# Editing a nanobody against a DinB family protein

The target is a DinB family protein from Bacillota, possibly a single domain of it: MNILMQRVIQALSLTNDFYETIEEHCLRFAIPDVPSNTIGEQAYCIIGARESYLKALKAGQWNGFECSLTDSHNKILLINKLKETHTNIEKYLQEVSIDNVNNNLLIDLLEHEVQHHGQLIRYAYANKIGFPKSWNARYTV

The starting nanobody, numbered sequentially along its chain, is: EVQLVESGGGLVQAGGSLRLSCVASGITLGDYSTAWYRQPPGNERDWVATIYDSNPRYADSVKGRFTVSRDNAKNTLYLQMNSLEPEDTATYYCWDGRALIWGQGTLVTVSS

Backbone model:
């Protein structure tokens, strides 16, 4: 497993840790006074991108966005999907030959996940939500 | 300081067993993904086993012979290796995907 694959797994783990830390009612929070969705709807985009990029990696091309999360404000469903998608991506990366991986798609997945970390920092500050220890270690928050 | 420290390697005859340990400090292993890799002499580092959210997964070459487990009270990852073959000869590494950290490795030599 090369460094790009390891960075993808780290990004997935940080996302999961964030959502495991926050309380369910926080999933409805947005950023006041600007166009924004909710913290839970951020996870909808994250989960859908994880699912869609994994399909693209297996197929060799992008085939559009779909997301299996049915309720963005239900913590149990959201956490189960984050764990499921993390497991499926990690399994793929541990089993694939390095020579057969589409690095552009893998970078796209990584960039998408990390830009959501940047957004979530703003949501957390706007709503006075604390960060898990892993985010303090990775980001200056 | 975050560290992973492997132990339990050694020389064993084919058909034998060993139990490897990986003790974490500076990080809590918890339910996060942690894994064993191995590097045979002169070869690349290969995935062996992963445990995540209490669910183990194994490389095909070790299924049925190896068991990965984690003791959160001891902050320790284990690899039980049974029915060892000469092809299992490698340096075994512990890996944590959240901290992106490797252990120093423990050498396993399986003699025919």

Every structure and binding outcome described here comes from computational prediction, and none has been measured.

## Round 1: S33D

What is the verdict on S33D in CDR1: a help, a hindrance, or neither? A major hindrance to predicted binding. In the parent (the best design so far), Ser33 hydrogen-bonds to the target's Glu90, whereas the variant has no reliable placement on the target. Aspartate probably replaces a hydrogen-bond donor with a negative charge facing another.

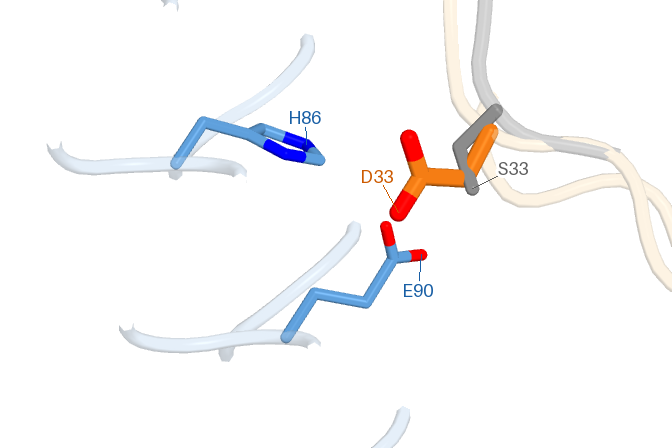
S33D laid onto the parent's pose near the target's His86 and Glu90, with the old side chain gray, the new one orange and target residues blue. Throughout, dashed lines are the polar contacts of just the one model drawn; some don't hold up in repeat predictions, and the text doesn't count them.

## Round 2: T50S

Can T50S in CDR2 be regarded as beneficial? No, it is predicted to be highly detrimental. The parent's Thr50 hydrogen-bonds to the target's Gln94, and with serine the binding mode becomes uncertain. Serine keeps a hydroxyl, so that contact alone does not explain the loss. Threonine's methyl group may help orient the hydroxyl or fill space beside it.

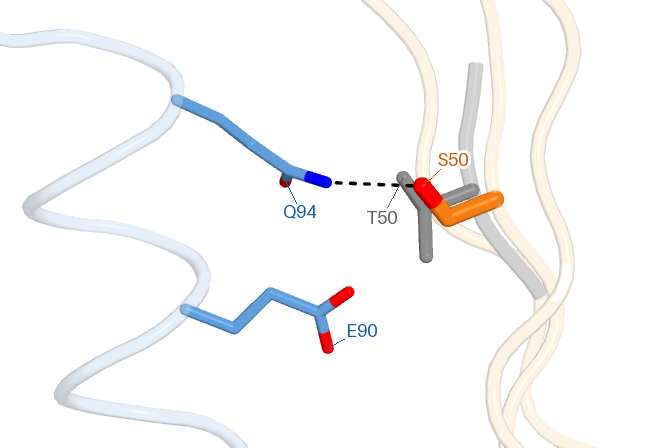
T50S beside the target's Glu90 and Gln94.

## Round 3: R57G

Is R57G in CDR2 deleterious to predicted binding? Yes, severely. The binder's Arg57 forms a salt bridge with the target's Glu90, lies against Lys91 and hydrogen-bonds to Gln94. Glycine has no side chain to do any of this, which plausibly explains why the variant cannot be positioned with confidence.

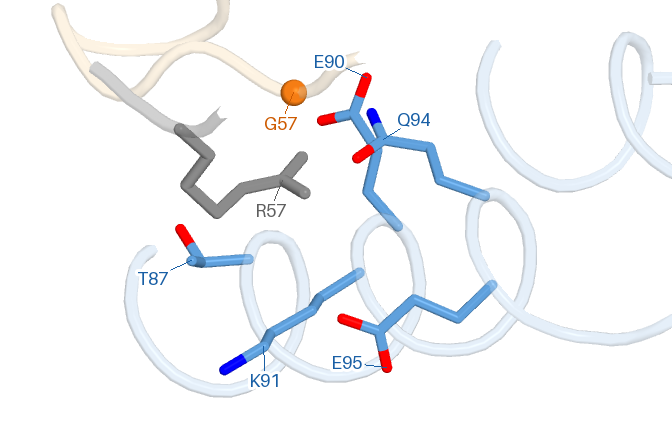
R57G with the target's Thr87, Glu90, Lys91 and Gln94.

## Round 4: G97Y

Does G97Y in CDR3 help, hinder, or do neither? It is expected to hinder binding greatly. The parent's Gly97 only grazes the target's Ile9 and Gln10, and tyrosine leaves no dependable model of the complex. Light contact need not mean spare room: the ring may crowd the target's helix, or the loop may need glycine's backbone flexibility.

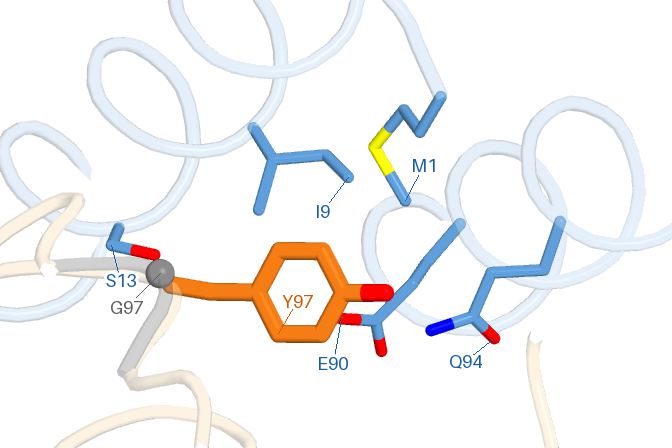
G97Y laid onto the parent's pose near the target's Met1, Ile9 and Ser13.

## Round 5: R98Y

Is R98Y in CDR3 beneficial for engaging the target? Yes, it improves predicted binding, and this variant becomes the parent. The binder's Arg98 makes a backbone hydrogen bond to the target's Gln10 and rests against Ser13 and Ser134. Tyr98 keeps the Gln10 bond and the Ser134 contact, trades Ser13 for the target's Leu14, and adds a hydrogen bond to the backbone of Ser134. Nearby, the binder's Trp95 gains a hydrogen bond to the target's Gln6.

Arginine has no salt bridge here to compensate for partly shielding its charge from water. An uncharged side chain with a hydrophobic surface may therefore suit this patch better.

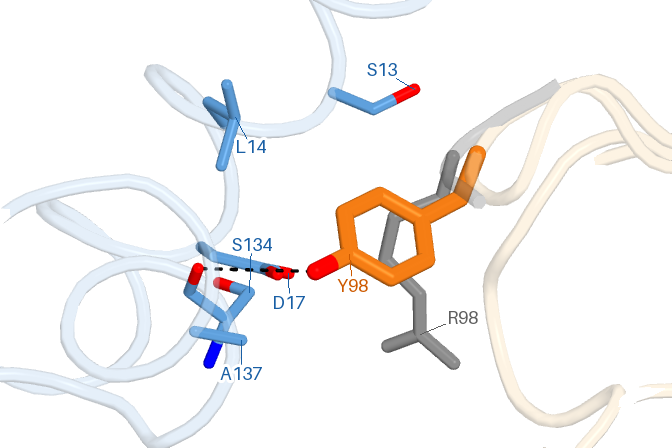
R98Y among the target's Ser13, Leu14, Asp17, Ser134 and Ala137.

## Round 6: Y52V

Is Y52V in CDR2 deleterious? Yes, predicted binding falls far below the parent's. The binder's Tyr52 hydrogen-bonds to the target's Asn16 while leaning on Lys83 and His86, bridging separate stretches of helix. The valine variant finds no convincing fit, probably because valine has neither the reach nor the hydroxyl for that job.

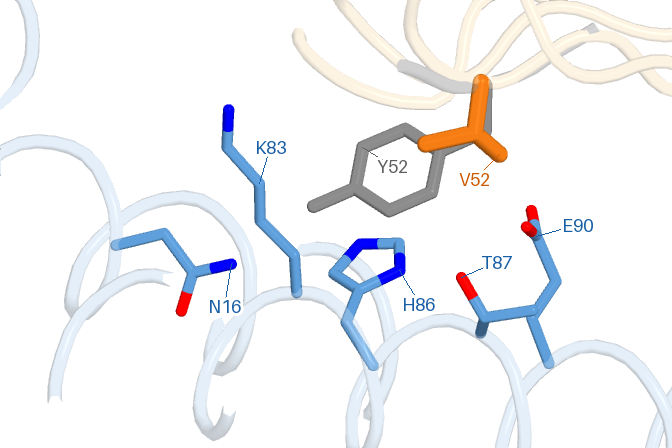
Y52V laid onto the parent's pose near the target's Asn16, Lys83 and His86.

## Round 7: S33L

What is the verdict on S33L in CDR1? A large hindrance, by prediction. Leucine cannot reproduce the hydrogen bond from the binder's Ser33 to the target's Glu90, and the variant's placement is unreliable. Since both an acidic and a greasy replacement fare badly, the position seems to call for a small hydrogen-bond donor.

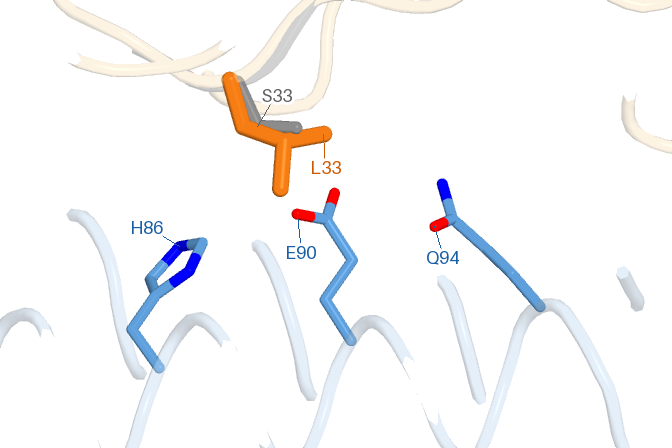
S33L laid onto the parent's pose near the target's His86, Glu90 and Gln94.

## Round 8: W95I

Can W95I in CDR3 be counted as beneficial? No, it is computed to be very detrimental. The binder's Trp95 spreads across the target's Met1, Gln6 and Ile9 and hydrogen-bonds to Gln6. With isoleucine, no trustworthy arrangement emerges. Hydrophobicity alone appears insufficient, as isoleucine lacks both the broad face of the indole ring and its NH donor.

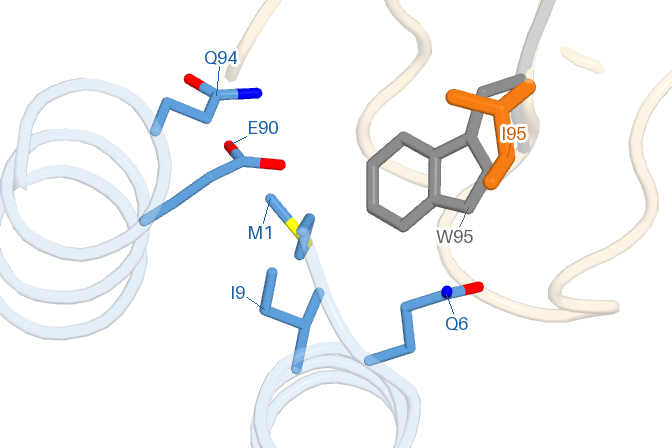
W95I laid onto the parent's pose near the target's Met1, Gln6 and Ile9.

## Round 9: G97W

Is G97W in CDR3 harmful to predicted binding? Yes, extremely. In the current parent, Gly97 brushes the target's Ile9, Gln10 and Ser13, while the tryptophan variant has no well-defined position. As with tyrosine, a large ring is probably more than this close approach to the helix can accommodate.

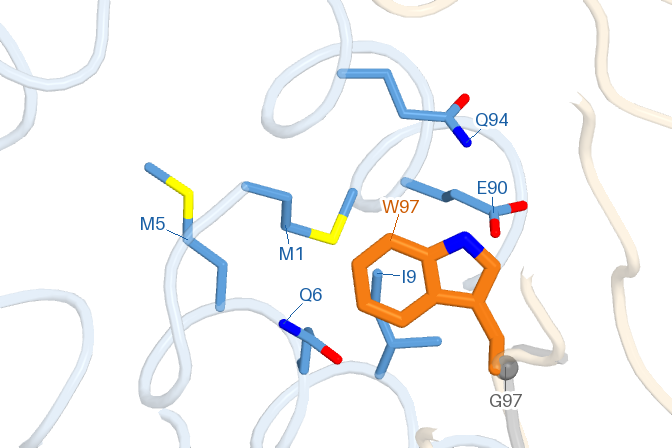
G97W laid onto the parent's pose near the target's Met1, Met5, Gln6 and Ile9.

## Round 10: L100F

Is L100F in CDR3 a help, a hindrance, or neither? A serious hindrance to modelled binding. The parent's Leu100 nestles against the target's Gln6, Arg7 and Gln10, whose side chains have nonpolar stems beneath their polar tips. With phenylalanine, the complex becomes doubtful. Both residues are hydrophobic, so the difficulty may lie in the larger, flatter shape.

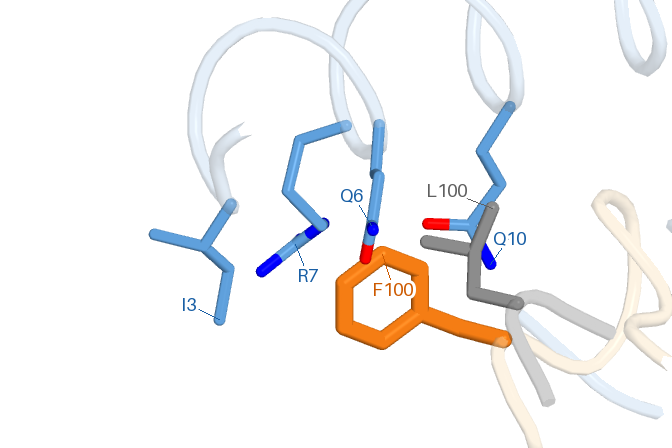
L100F beside the target's Ile3, Gln6, Arg7 and Gln10.

## Round 11: G97N

Does G97N in CDR3 benefit engagement of the target? No, it is predicted to do great damage. The binder's Gly97 skims the target's Ile9, Gln10 and Ser13, and asparagine leaves the binding mode unresolved. Even a modest polar side chain fares badly, suggesting that the position depends on glycine's tiny size or its backbone freedom. These edits cannot distinguish between those explanations.

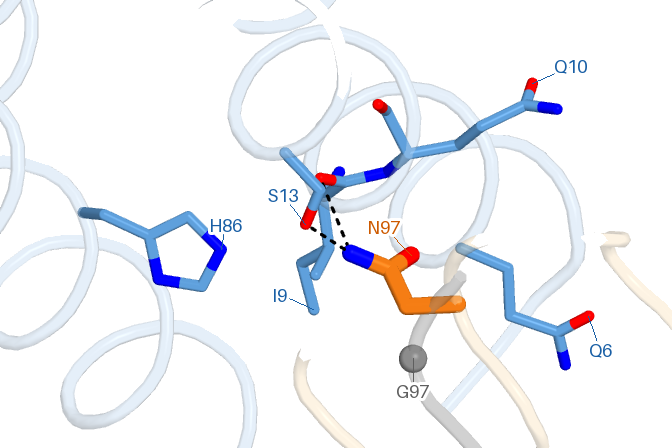
G97N near the target's Gln6, Ile9, Gln10 and Ser13.

## Round 12: D53N

Is D53N in CDR2 deleterious? Yes, predicted binding is worse, though it does not collapse. The parent's Asp53 lies against the target's Lys83 and forms a salt bridge with it. Asn53 keeps the contact but loses the salt bridge. Because the two side chains are nearly the same shape, the negative charge is probably what matters.

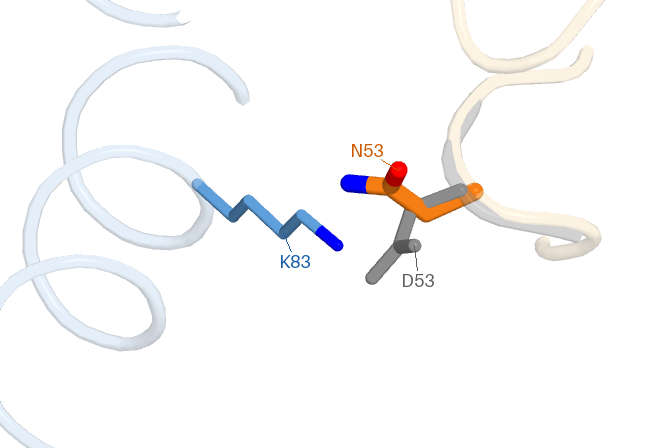
D53N next to the target's Lys83.

## Round 13: R57L

What is the verdict on R57L in CDR2? It is expected to hinder binding heavily, and the variant cannot be placed reliably. Leucine might imitate the way the binder's Arg57 rests on the target's Lys91, but it offers no salt bridge to Glu90 or hydrogen bond to Gln94. Together with the glycine result, this points to the importance of arginine's long reach and charged tip.

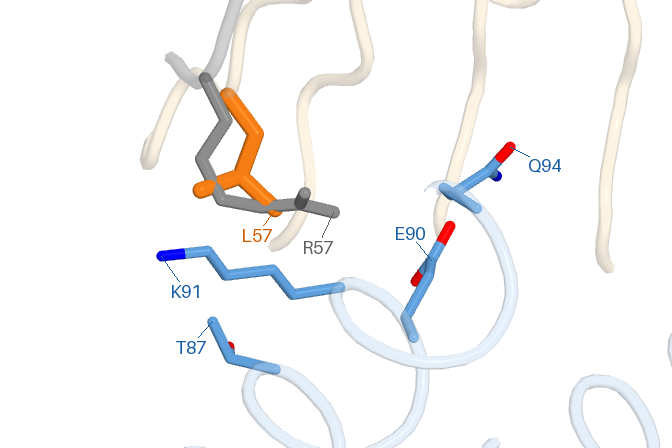
R57L with the target's Thr87, Glu90, Lys91 and Gln94.

## Round 14: A35R

Can A35R in CDR1 be regarded as beneficial? No, it is strongly detrimental in the prediction. The parent's Ala35 has only glancing contact with the target's Gln94, and arginine yields no credible complex. Although the target's acidic Glu90 is nearby, there may be too little room for such a long, charged side chain.

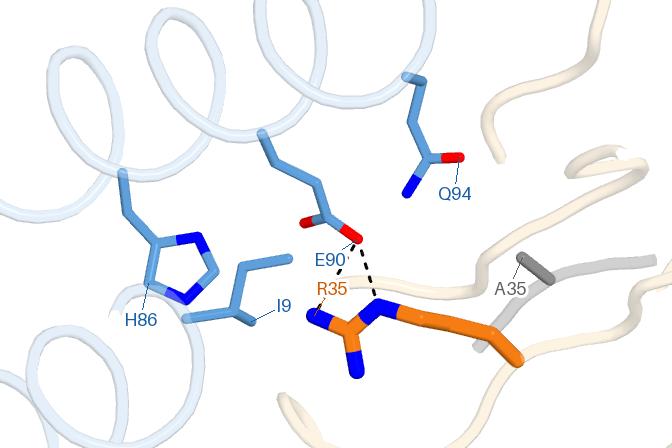
A35R near the target's Ile9, His86, Glu90 and Gln94.

## Round 15: Y98I

Is Y98I in CDR3 deleterious? No, it is advantageous for predicted binding, and this variant becomes the parent. The binder's Ile98 keeps the backbone hydrogen bond to the target's Gln10 and the contact with Ser134. It gives up tyrosine's contact with the target's Leu14 and bond to the Ser134 backbone, and returns to Ser13.

These are the same partners arginine has, so the contacts alone do not explain the gain, and tyrosine's extra bond appears dispensable. A compact, uncharged side chain may simply sit more comfortably here.

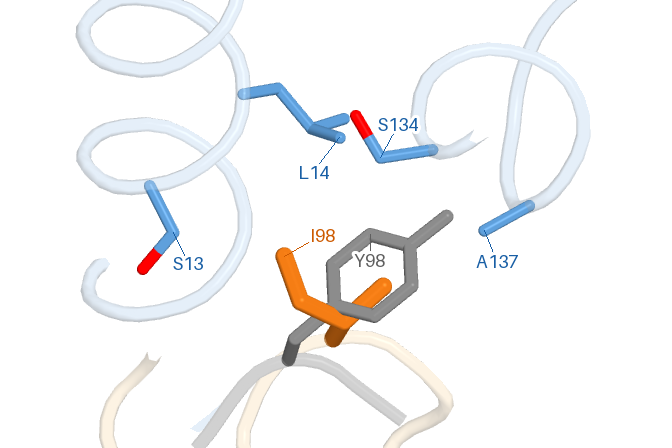
Y98I among the target's Ser13, Leu14, Ser134 and Ala137.

## Round 16: L100K

Does L100K in CDR3 help, hinder, or do neither? It hinders predicted binding badly. The parent's Leu100 fits against the target's Gln6, Arg7 and Gln10, but the lysine variant has no secure placement. A positive charge near the target's Arg7 is probably unwelcome. Since phenylalanine also fares poorly, leucine's branched shape may matter as well as its neutrality.

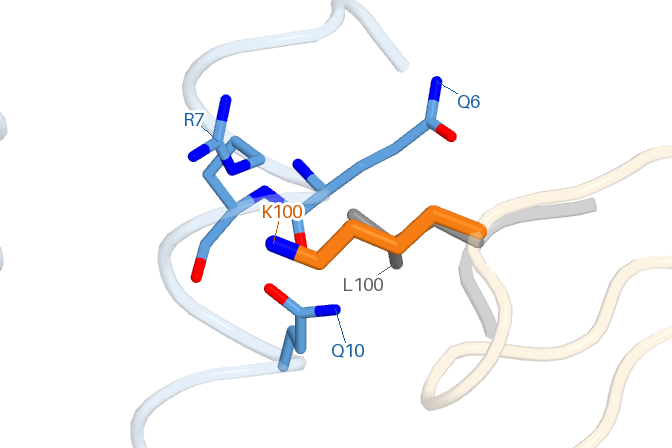
L100K laid onto the parent's pose near the target's Gln6, Arg7 and Gln10.

## The resulting design

The best design overall comes from round 15. It differs from the start only by R98I, reached through tyrosine, and is predicted to bind far better, with a confidently modelled interface.

Its sequence is: EVQLVESGGGLVQAGGSLRLSCVASGITLGDYSTAWYRQPPGNERDWVATIYDSNPRYADSVKGRFTVSRDNAKNTLYLQMNSLEPEDTATYYCWDGIALIWGQGTLVTVSS

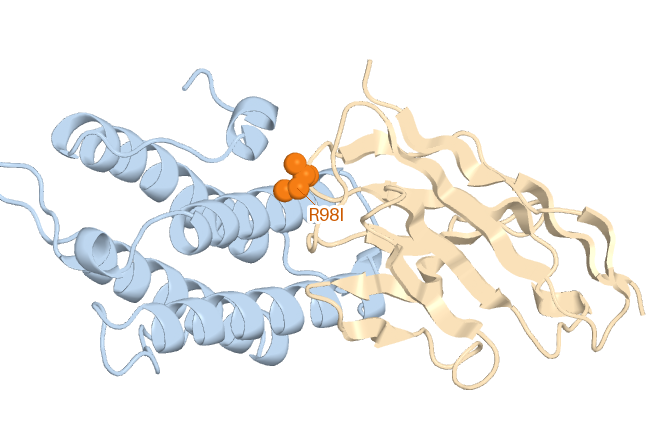
The whole final complex, with the target pale blue, the binder pale orange and the side chain that differs from the start as orange spheres.

## What this target wants from a binder

Along the target's first helix, the predictions favor a closely fitted CDR3. The binder's Trp95 supplies a broad ring over the target's Met1, Gln6 and Ile9, and its Leu100 supplies a branched hydrocarbon against Gln6, Arg7 and Gln10. Binder position 97 does best as glycine. Position 98 does best with a compact hydrophobic side chain against the target's Ser13 and Ser134, with isoleucine ahead of tyrosine and tyrosine ahead of arginine.

Along the target helix running from Lys83 to Gln94, the predictions favor matched polar partners. The target's Glu90 pairs with the binder's small donor Ser33 and positive Arg57, its Gln94 with Thr50 and Arg57, and its Lys83 with the negative Asp53. The binder's Tyr52 provides the ring and hydroxyl that span the target's His86 and Asn16.

Other modelled contacts remain untested: the binder's Tyr32 with the target's Asp17, and framework Tyr37 and Trp47 with the target's Met1 and Gln94, respectively. So does a possible repulsion between the binder's Asp31 and the target's Glu20.

The predictions argue against adding bulk at binder positions 33, 35, 97 and 100, trimming positions 50, 52, 57 and 95, removing either salt bridge, or placing like charges near the target's Glu90 or Arg7.